# Fitting a minibinder to a SUKH-3 immunity protein

The site on this Streptomyces SUKH-3 immunity protein poses a mixed chemical problem. Aromatic rings lie on its loops, among acidic side chains and exposed backbone groups. Covering a ring sheds water favourably, but covering a polar group has a cost unless the binder supplies a new partner for it.

Target sequence: MPRLTTPAAIDAWLTEGGWHPGRDVGEDAASEAIAAVVETYRTEGVDIAPSAPAVTFIREHAFVKVLKQADPDDYVEFKPILAFKGQAEDIEELGKSLGTTLFPIGWDTYEGGTFLIDENDRFFYVHWSGNHYLGTGKYAALISLMTDDFKDAEDLYV

Starting binder, 67 residues: MPSFHKASEVMKKYKENGKADVEELKEVFKDFPPENAKKLYQVLSYLFEQYGADEDELVEVIEAIQQ

This is the structural model for those sequences.
Amino acid sequence: MPRLTTPAAIDAWLTEGGWHPGRDVGEDAASEAIAAVVETYRTEGVDIAPSAPAVTFIREHAFVKVLKQADPDDYVEFKPILAFKGQAEDIEELGKSLGTTLFPIGWDTYEGGTFLIDENDRFFYVHWSGNHYLGTGKYAALISLMTDDFKDAEDLYV
Amino acid sequence: MPSFHKASEVMKKYKENGKADVEELKEVFKDFPPENAKKLYQVLSYLFEQYGADEDELVEVIEAIQQ
Repeated sequence: MPRLTTPAAIDAWLTEGGWHPGRDVGEDAASEAIAAVVETYRTEGVDIAPSAPAVTFIREHAFVKVLKQADPDDYVEFKPILAFKGQAEDIEELGKSLGTTLFPIGWDTYEGGTFLIDENDRFFYVHWSGNHYLGTGKYAALISLMTDDFKDAEDLYV
Repeated sequence: MPSFHKASEVMKKYKENGKADVEELKEVFKDFPPENAKKLYQVLSYLFEQYGADEDELVEVIEAIQQ
């Protein structure tokens, strides 16, 4: 496997999951996925709405599954999701601590972490081990993910 | 770093053994940060529900992991 330390390596990795430059799942598919997760968060008493960066990311990447390593159970899935019961309140609290609005855009099915994006194109990773900042922009974030270069989200609290 | 997948593998044995293997779960989460107890509960609650395990057993396991 090529090392995932450059945008080109990230693009090659995403391509293995069906991504390509200019990919767009379309307004209907993206809106349906967004509406479903908004309703799921609402059932836990949390209102979320996607920012422009979230909509852009979801239209380009939704439903892509990419392997992190040879194990077929170790993949990243890009979709709006509420992975665990009770998580919506934690995500709302994190957004308040950051002074921003977070929207879920995927999860790591092996590690059990949830990927989130805010209105400033900042990417976060909520895991049982803590709340993590991955970077600003998809390439910085995905490179950080694939190299285990996680920063503490607390460094960005307002 | 412990993983959700490793915890899930331990819980798959539940139907064979009739209970969660507390010692294996403690090993999976041995480096767990105590300040993140709510997140631990969320993950284990999902796994226990997925494999049909008793909520009383969930509490016992969480207490054992946090001792």

All structures and effects on binding here are a prediction model's presumably reasonable estimates, not measurements. Each trial mutates the running best, which is initially the starting binder. Residues named with numbers up to 67 are the binder's, and those with higher numbers are the target's.

## Trial 1

Q: Is the M1->N, H5->S variant predicted to bind less well than the running best?

A: Yes, weaker binding is predicted. At the binder's N-terminus, M1 rests against target H127, while H5 in helix 1 lies against target Y110 and shares a backbone hydrogen bond with it. The variant cannot be placed reliably. Its smaller polar side chains may cover those rings poorly.

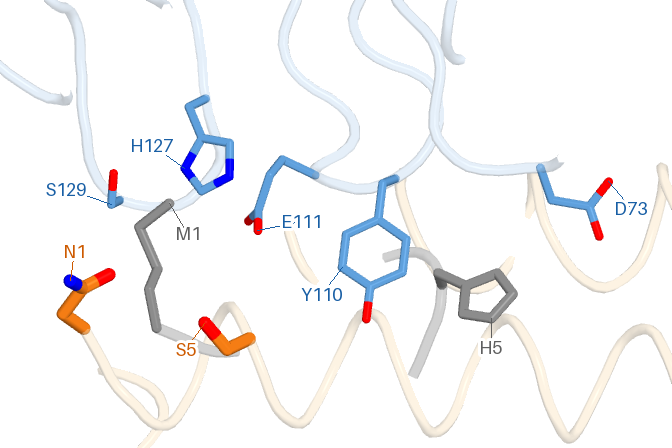
M1->N and H5->S, with old side chains in gray, new ones in orange and target residues, including Y110 and H127, in blue. Only one of the repeated predictions is pictured each time, with dashes for its possible hydrogen bonds; the discussion ignores those that don't recur across predictions.

## Trial 2

Q: What is the call on Y46->F with Q50->R: keep, cut, or indifferent?

A: Indifferent; predicted binding is about flat, so the running best stays. In helix 3, Y46 leans on target F84, and Q50 has no lasting partner. The new pose is uncertain, but phenylalanine retains the ring, which suggests that the tyrosine hydroxyl is dispensable.

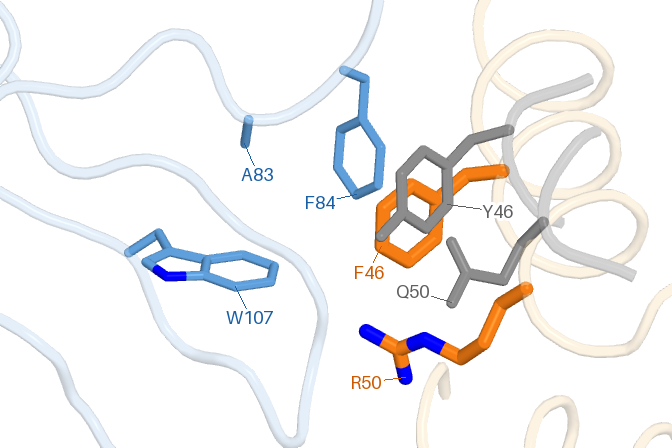
Y46->F and Q50->R with target A83, F84 and W107.

## Trial 3

Q: If F4->T and Q42->K were the only differences from the running best, would predicted binding remain the same?

A: No, it is expected to decrease. F4 in helix 1 nestles against target F84, E111 and G112. Q42 in helix 3 hydrogen-bonds to target D90 and the G86 backbone. Threonine offers less nonpolar surface, and lysine lacks the amide's geometry, but without a dependable pose either could be responsible.

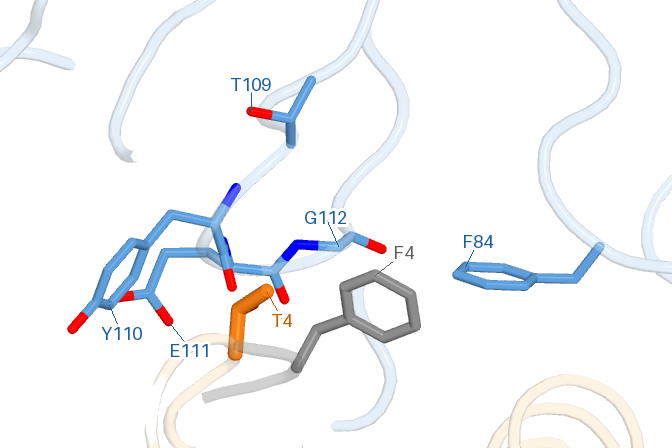
F4->T, overlaid on the earlier pose, with target F84, E111 and G112.

## Trial 4

Q: How would F4->K and N36->I change the interaction with the target?

A: They are expected to weaken it. Lysine brings a charge where the F4 ring meets target F84, and isoleucine cannot reproduce the hydrogen bonds from loop residue N36 to the backbone of target W128 and S129. Both are plausible costs, though the new contacts remain unresolved.

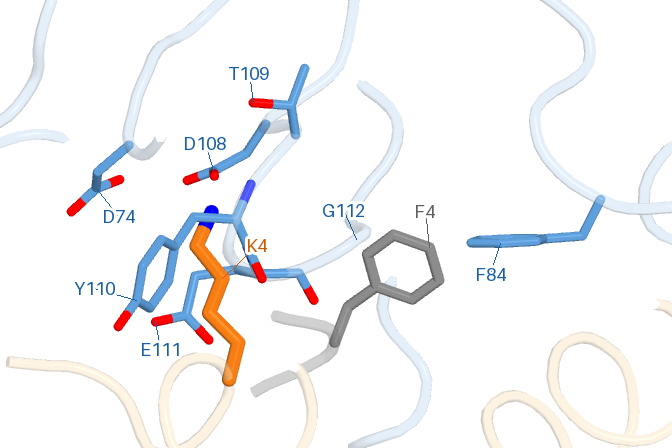
F4->K, overlaid on the earlier pose, with target F84, Y110 and E111.

## Trial 5

Q: How would you characterise the impact of Y46->L on the bound state?

A: The modelled bound state is destabilised, and no clear pose emerges. Leucine is hydrophobic, but it lacks the broad, flat face that Y46 offers target F84. Since the phenylalanine variant in trial 2 holds level, this position probably prefers an aromatic ring.

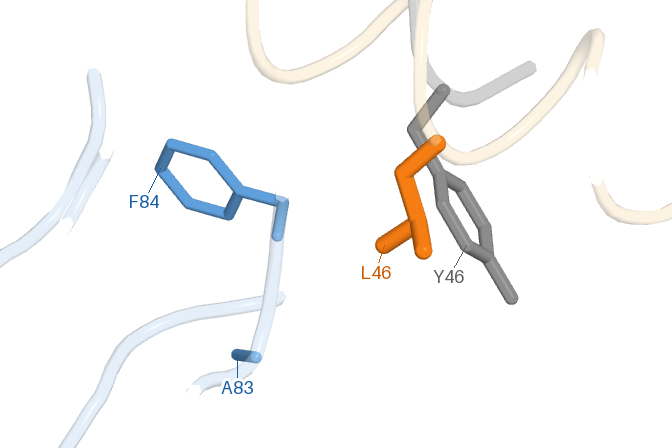
Y46->L beside target A83 and F84.

## Trial 6

Q: Are F4->W, F29->I and K38->N expected to compromise binding relative to the running best?

A: Yes, they compromise predicted binding. Tryptophan may be too bulky for the space F4 occupies. Isoleucine removes the helix 2 ring that meets target W128, and asparagine gives up the helix 3 salt bridges to target E89 and D90. The variant's placement is unreliable, and these possible costs cannot be separated.

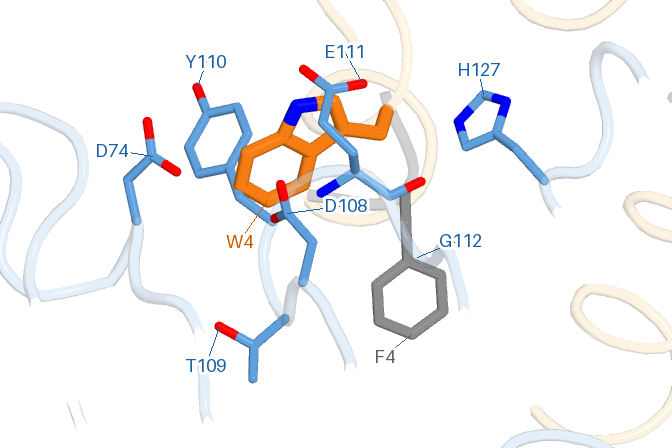
F4->W, overlaid on the earlier pose, with target Y110, E111 and G112.

## Trial 7

Q: Would the K39->V variant be expected to bind less well than the running best?

A: Yes, weaker binding is expected. From helix 3, K39 lays its long side chain against target H127 and W128 and hydrogen-bonds to N131. No trustworthy pose shows what valine does, but it probably lacks the reach, and its branched shape also suits a helix less well.

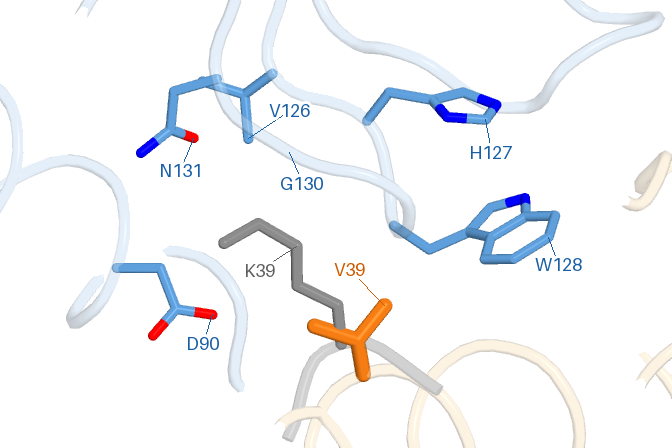
K39->V with target H127, W128 and N131.

## Trial 8

Q: What is the call on P2->Q: keep, cut, or indifferent?

A: Indifferent; computed binding is roughly flat, and the mutation is not carried forward. In the N-terminal loop, P2 sits against target W128, whereas glutamine lies against Y110 and bonds to E111 through its own backbone. The exchange appears to be an even one.

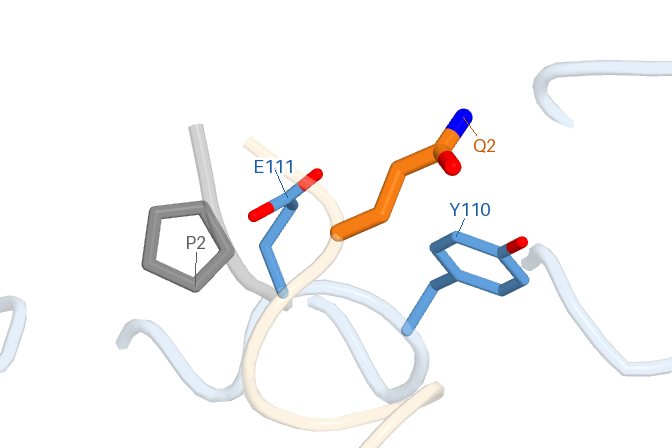
P2->Q near target Y110 and E111, with the old binder overlaid on the new pose.

## Trial 9

Q: If M1->H and F29->K were the only differences from the running best, would computed binding remain the same?

A: No, it is expected to decrease. M1 and F29 provide nonpolar cover for target H127 and W128, respectively. Both replacements are more polar and may cover those rings less well, although the variant has no settled pose to confirm this.

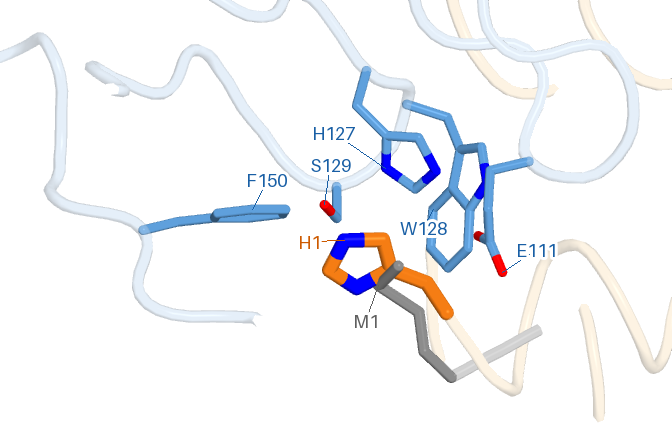
M1->H with target E111, H127 and W128.

## Trial 10

Q: How would N36->M and E57->Q change the interaction with the target?

A: They are predicted to weaken it. Methionine lacks the amide with which N36 bonds to the backbone of target W128 and S129. E57 in helix 4 has no regular target contact, so position 36 is the likelier cause, though the new arrangement is uncertain.

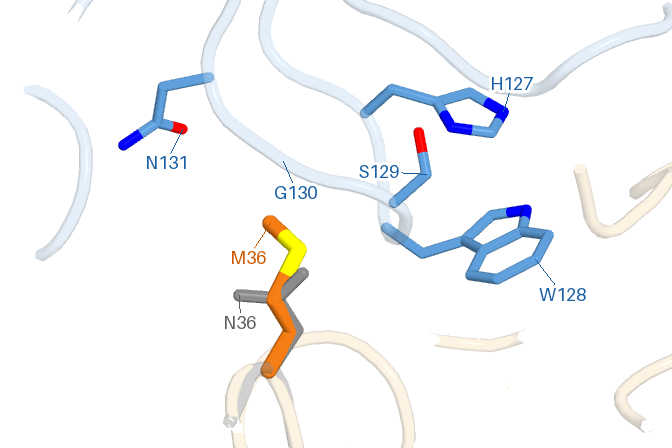
N36->M, overlaid on the earlier pose, with target W128 and S129.

## Trial 11

Q: How would you characterise the impact of H5->Y on the bound state?

A: The bound state is predicted to be destabilised. H5 meets target Y110 through both packing and a backbone hydrogen bond. Tyrosine has the same backbone, so its larger ring may fit poorly, but the variant's pose is too doubtful to show how.

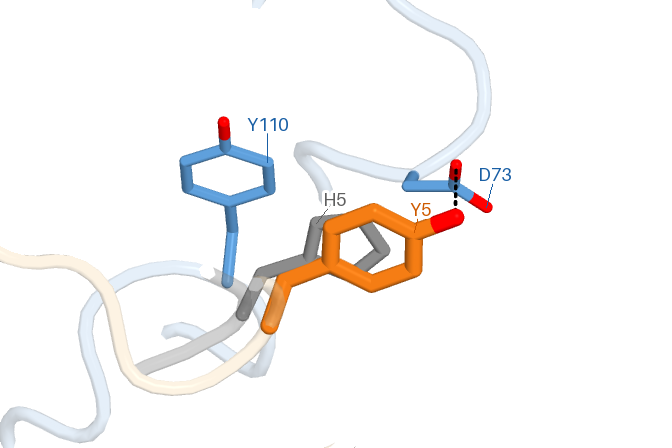
H5->Y beside target D73 and Y110.

## Trial 12

Q: Are P2->G, D31->I and P33->S expected to compromise binding relative to the running best?

A: No, they bring a large predicted improvement, and this variant becomes the running best. In helix 2, I31 settles against target W128, where aspartate has no stable contact. G2 leaves W128 and only grazes target Y110 and E111, while loop residue S33 gives up proline's contacts with W128 and S129.

The neighbours also shift. Binder S3 gains hydrogen bonds to the target Y110 backbone and to E111. Meanwhile, F32 loses its packing against W128, N36 its bond to the W128 backbone, and K39 its bond to N131. Glycine's flexibility may let S3 pair with the target loop, and isoleucine may add useful nonpolar cover, but no single mutation can take the credit.

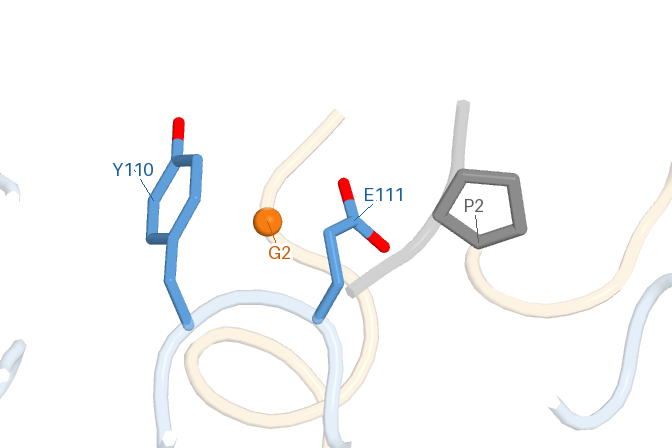
P2->G near target Y110 and E111, with the old binder overlaid on the new pose.

## Trial 13

Q: Is the A20->I, E49->D variant predicted to bind less well than the running best?

A: No; far better binding is predicted, and both mutations are carried forward. Neither position 20, in a loop, nor position 49, in helix 3, consistently touches the target before or after. The contacts do not explain this result; an effect on the binder's own fold is one possibility.

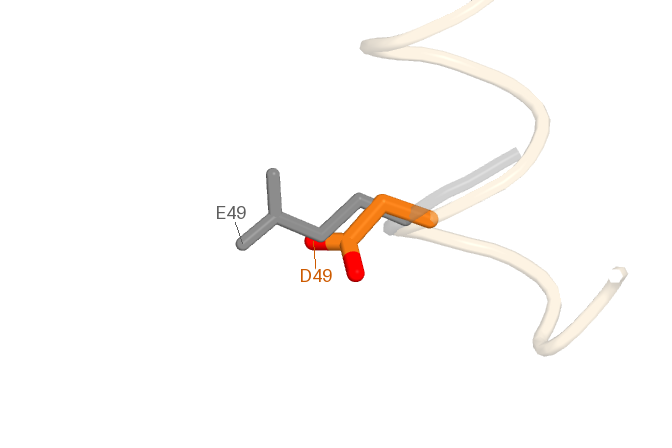
E49->D, with no target residue close enough to be drawn.

## Trial 14

Q: What is the call on M1->F, F32->T and D56->E: keep, cut, or indifferent?

A: Cut; predicted binding worsens. M1 now lies against target E111, and phenylalanine replaces that packing with a backbone hydrogen bond. In its loop, T32 presses on target W128, which F32 only brushes, but I31 loses that contact. Position 56 in helix 4 stays out of the interface. Elsewhere, binder N36 meets S129, and E9 approaches the similarly charged D71. These mixed changes single out no cause.

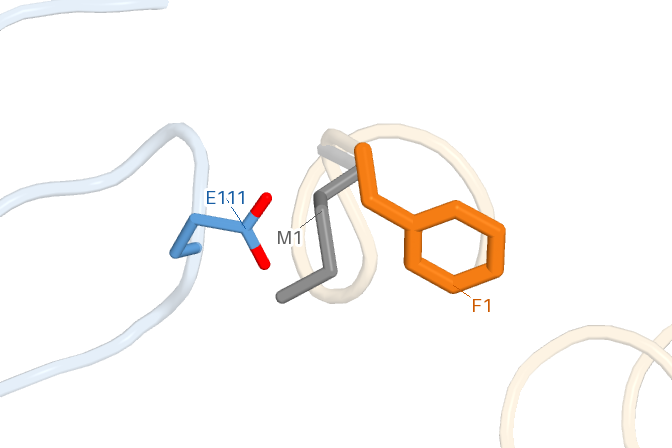
M1->F beside target E111.

## Trial 15

Q: If S33->P were the only difference from the running best, would computed binding remain the same?

A: No, it is predicted to increase, so the starting proline returns to the running best. S33 has no persistent contact, and P33 only skims target W128 and S129, so the benefit may come from stiffening the loop. Binder S3 trades a hydrogen bond with W128 for one with H127, and F4 reaches W128. The gain comes even though I31 leaves W128, N36 loses its bond to the S129 backbone, and E9 nears the acidic D71.

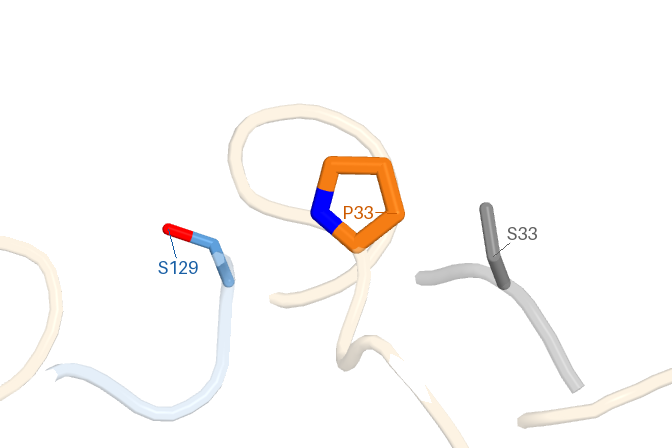
S33->P near target S129, with the old binder overlaid on the new pose.

## Trial 16

Q: How would F32->W change the interaction with the target?

A: It likely wouldn't change it, according to the prediction, and the running best stays. Both residues bond to target W128 through their backbone. Tryptophan adds packing against W128, while binder K38 loses its packing against E89. The larger ring seems to bring no net benefit.

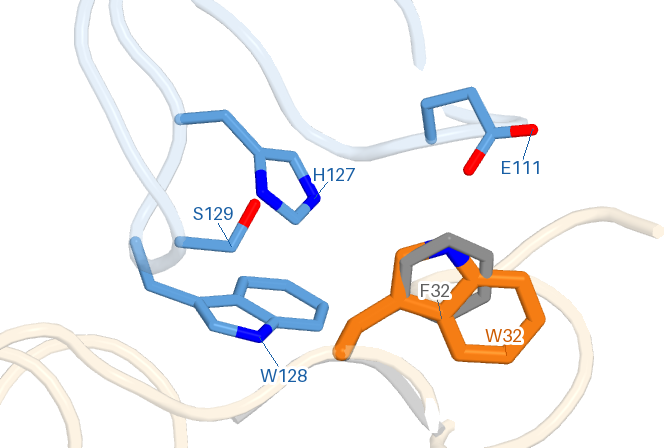
F32->W with target H127, W128 and S129.

## Trial 17

Q: How would you characterise the impact of G2->Y and E35->V on the bound state?

A: The modelled bound state is strongly destabilised. Y2 keeps the backbone bond to target E111, adds a hydrogen bond to Q69 and lies against D74 and Y110. Loop residue V35 keeps the W128 backbone bond and the S129 contact but loses G130. Although binder K39 gains a salt bridge with D90, S3 loses hydrogen bonds to E111, and F4 leaves T109. Tyrosine may disturb the N-terminal fit, though valine could also contribute.

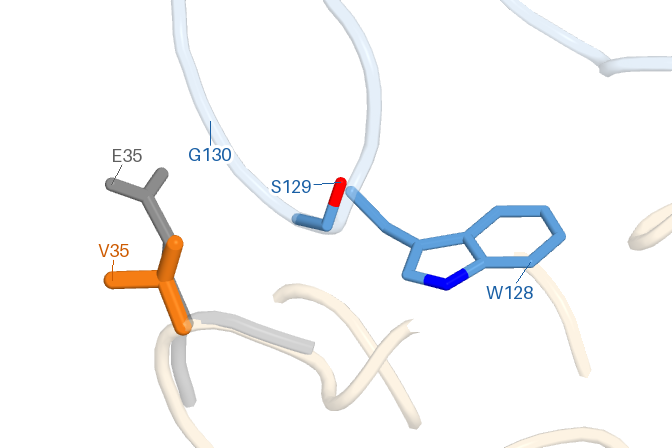
E35->V with target W128, S129 and G130.

## Trial 18

Q: Do F32->V, Q42->R and V43->L compromise predicted binding relative to the running best?

A: Yes, they are expected to compromise it. R42 keeps the bond to the target G86 backbone, adds nearby packing and forms salt bridges with E89 and D90. However, V32 swaps a backbone bond to W128 for packing, and L43 in helix 3 retains F84 but leaves W128. Binder F4 and P34 also leave W128, while N36 engages it and S3 bonds to it instead of H127. The rearrangement around this tryptophan may outweigh the new salt bridges.

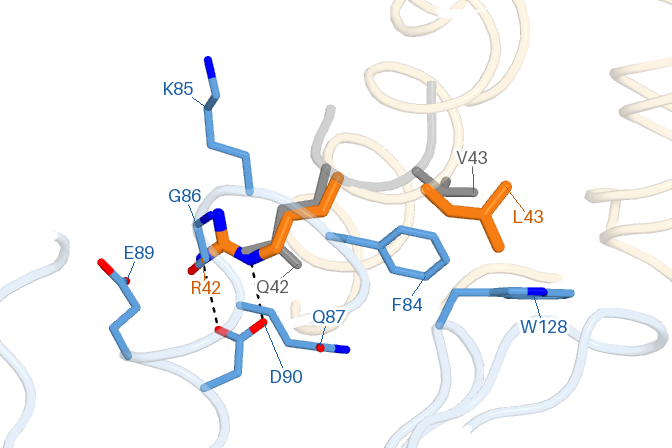
Q42->R and V43->L with target F84, G86, E89, D90 and W128.

## What the predictions favor

The overall best is the trial 15 design, which carries P2->G, A20->I, D31->I and E49->D. It has a confidently modelled interface and is predicted to bind far better than the start.

Final sequence: MGSFHKASEVMKKYKENGKIDVEELKEVFKIFPPENAKKLYQVLSYLFDQYGADEDELVEVIEAIQQ

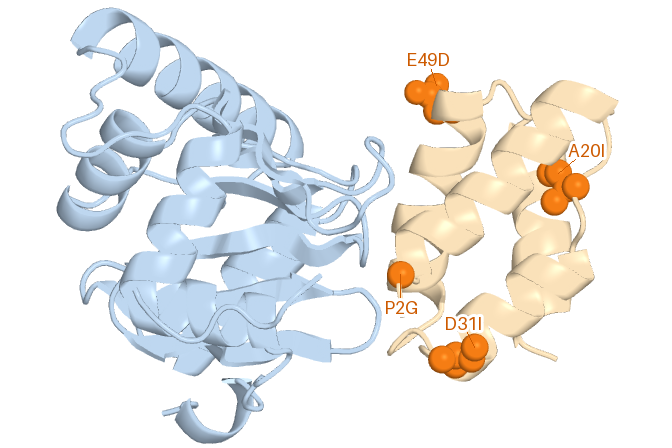
The final complex, with the target in pale blue, the binder in pale orange and side chains that differ from the start as orange spheres.

The predictions favor nonpolar cover for target F84, W107 and W128. The binder supplies it with phenylalanines at 4 and 29, valine at 43, an aromatic ring at 46, and the carbon atoms of P34 and K39.

Around that core, they favor well-placed polar partners. Binder residues 1 to 5 hydrogen-bond to target Y110 and E111, with glycine at 2, serine at 3 and histidine at 5. The backbone at 32 and 35 bonds to W128, and proline is preferred over serine at 33. K12, K38 and Q42 meet the target's acidic D73, E89 and D90. I20 and D49 help as a pair, for reasons the contacts leave open.

The predictions argue against leucine at 46, valine at 39 and tyrosine at 5. With less certainty, because the mutations come in groups, they also discourage replacing F4, F29, N36 or Q42, and adding bulk at 2 that gains contacts at the expense of its neighbours' hydrogen bonds.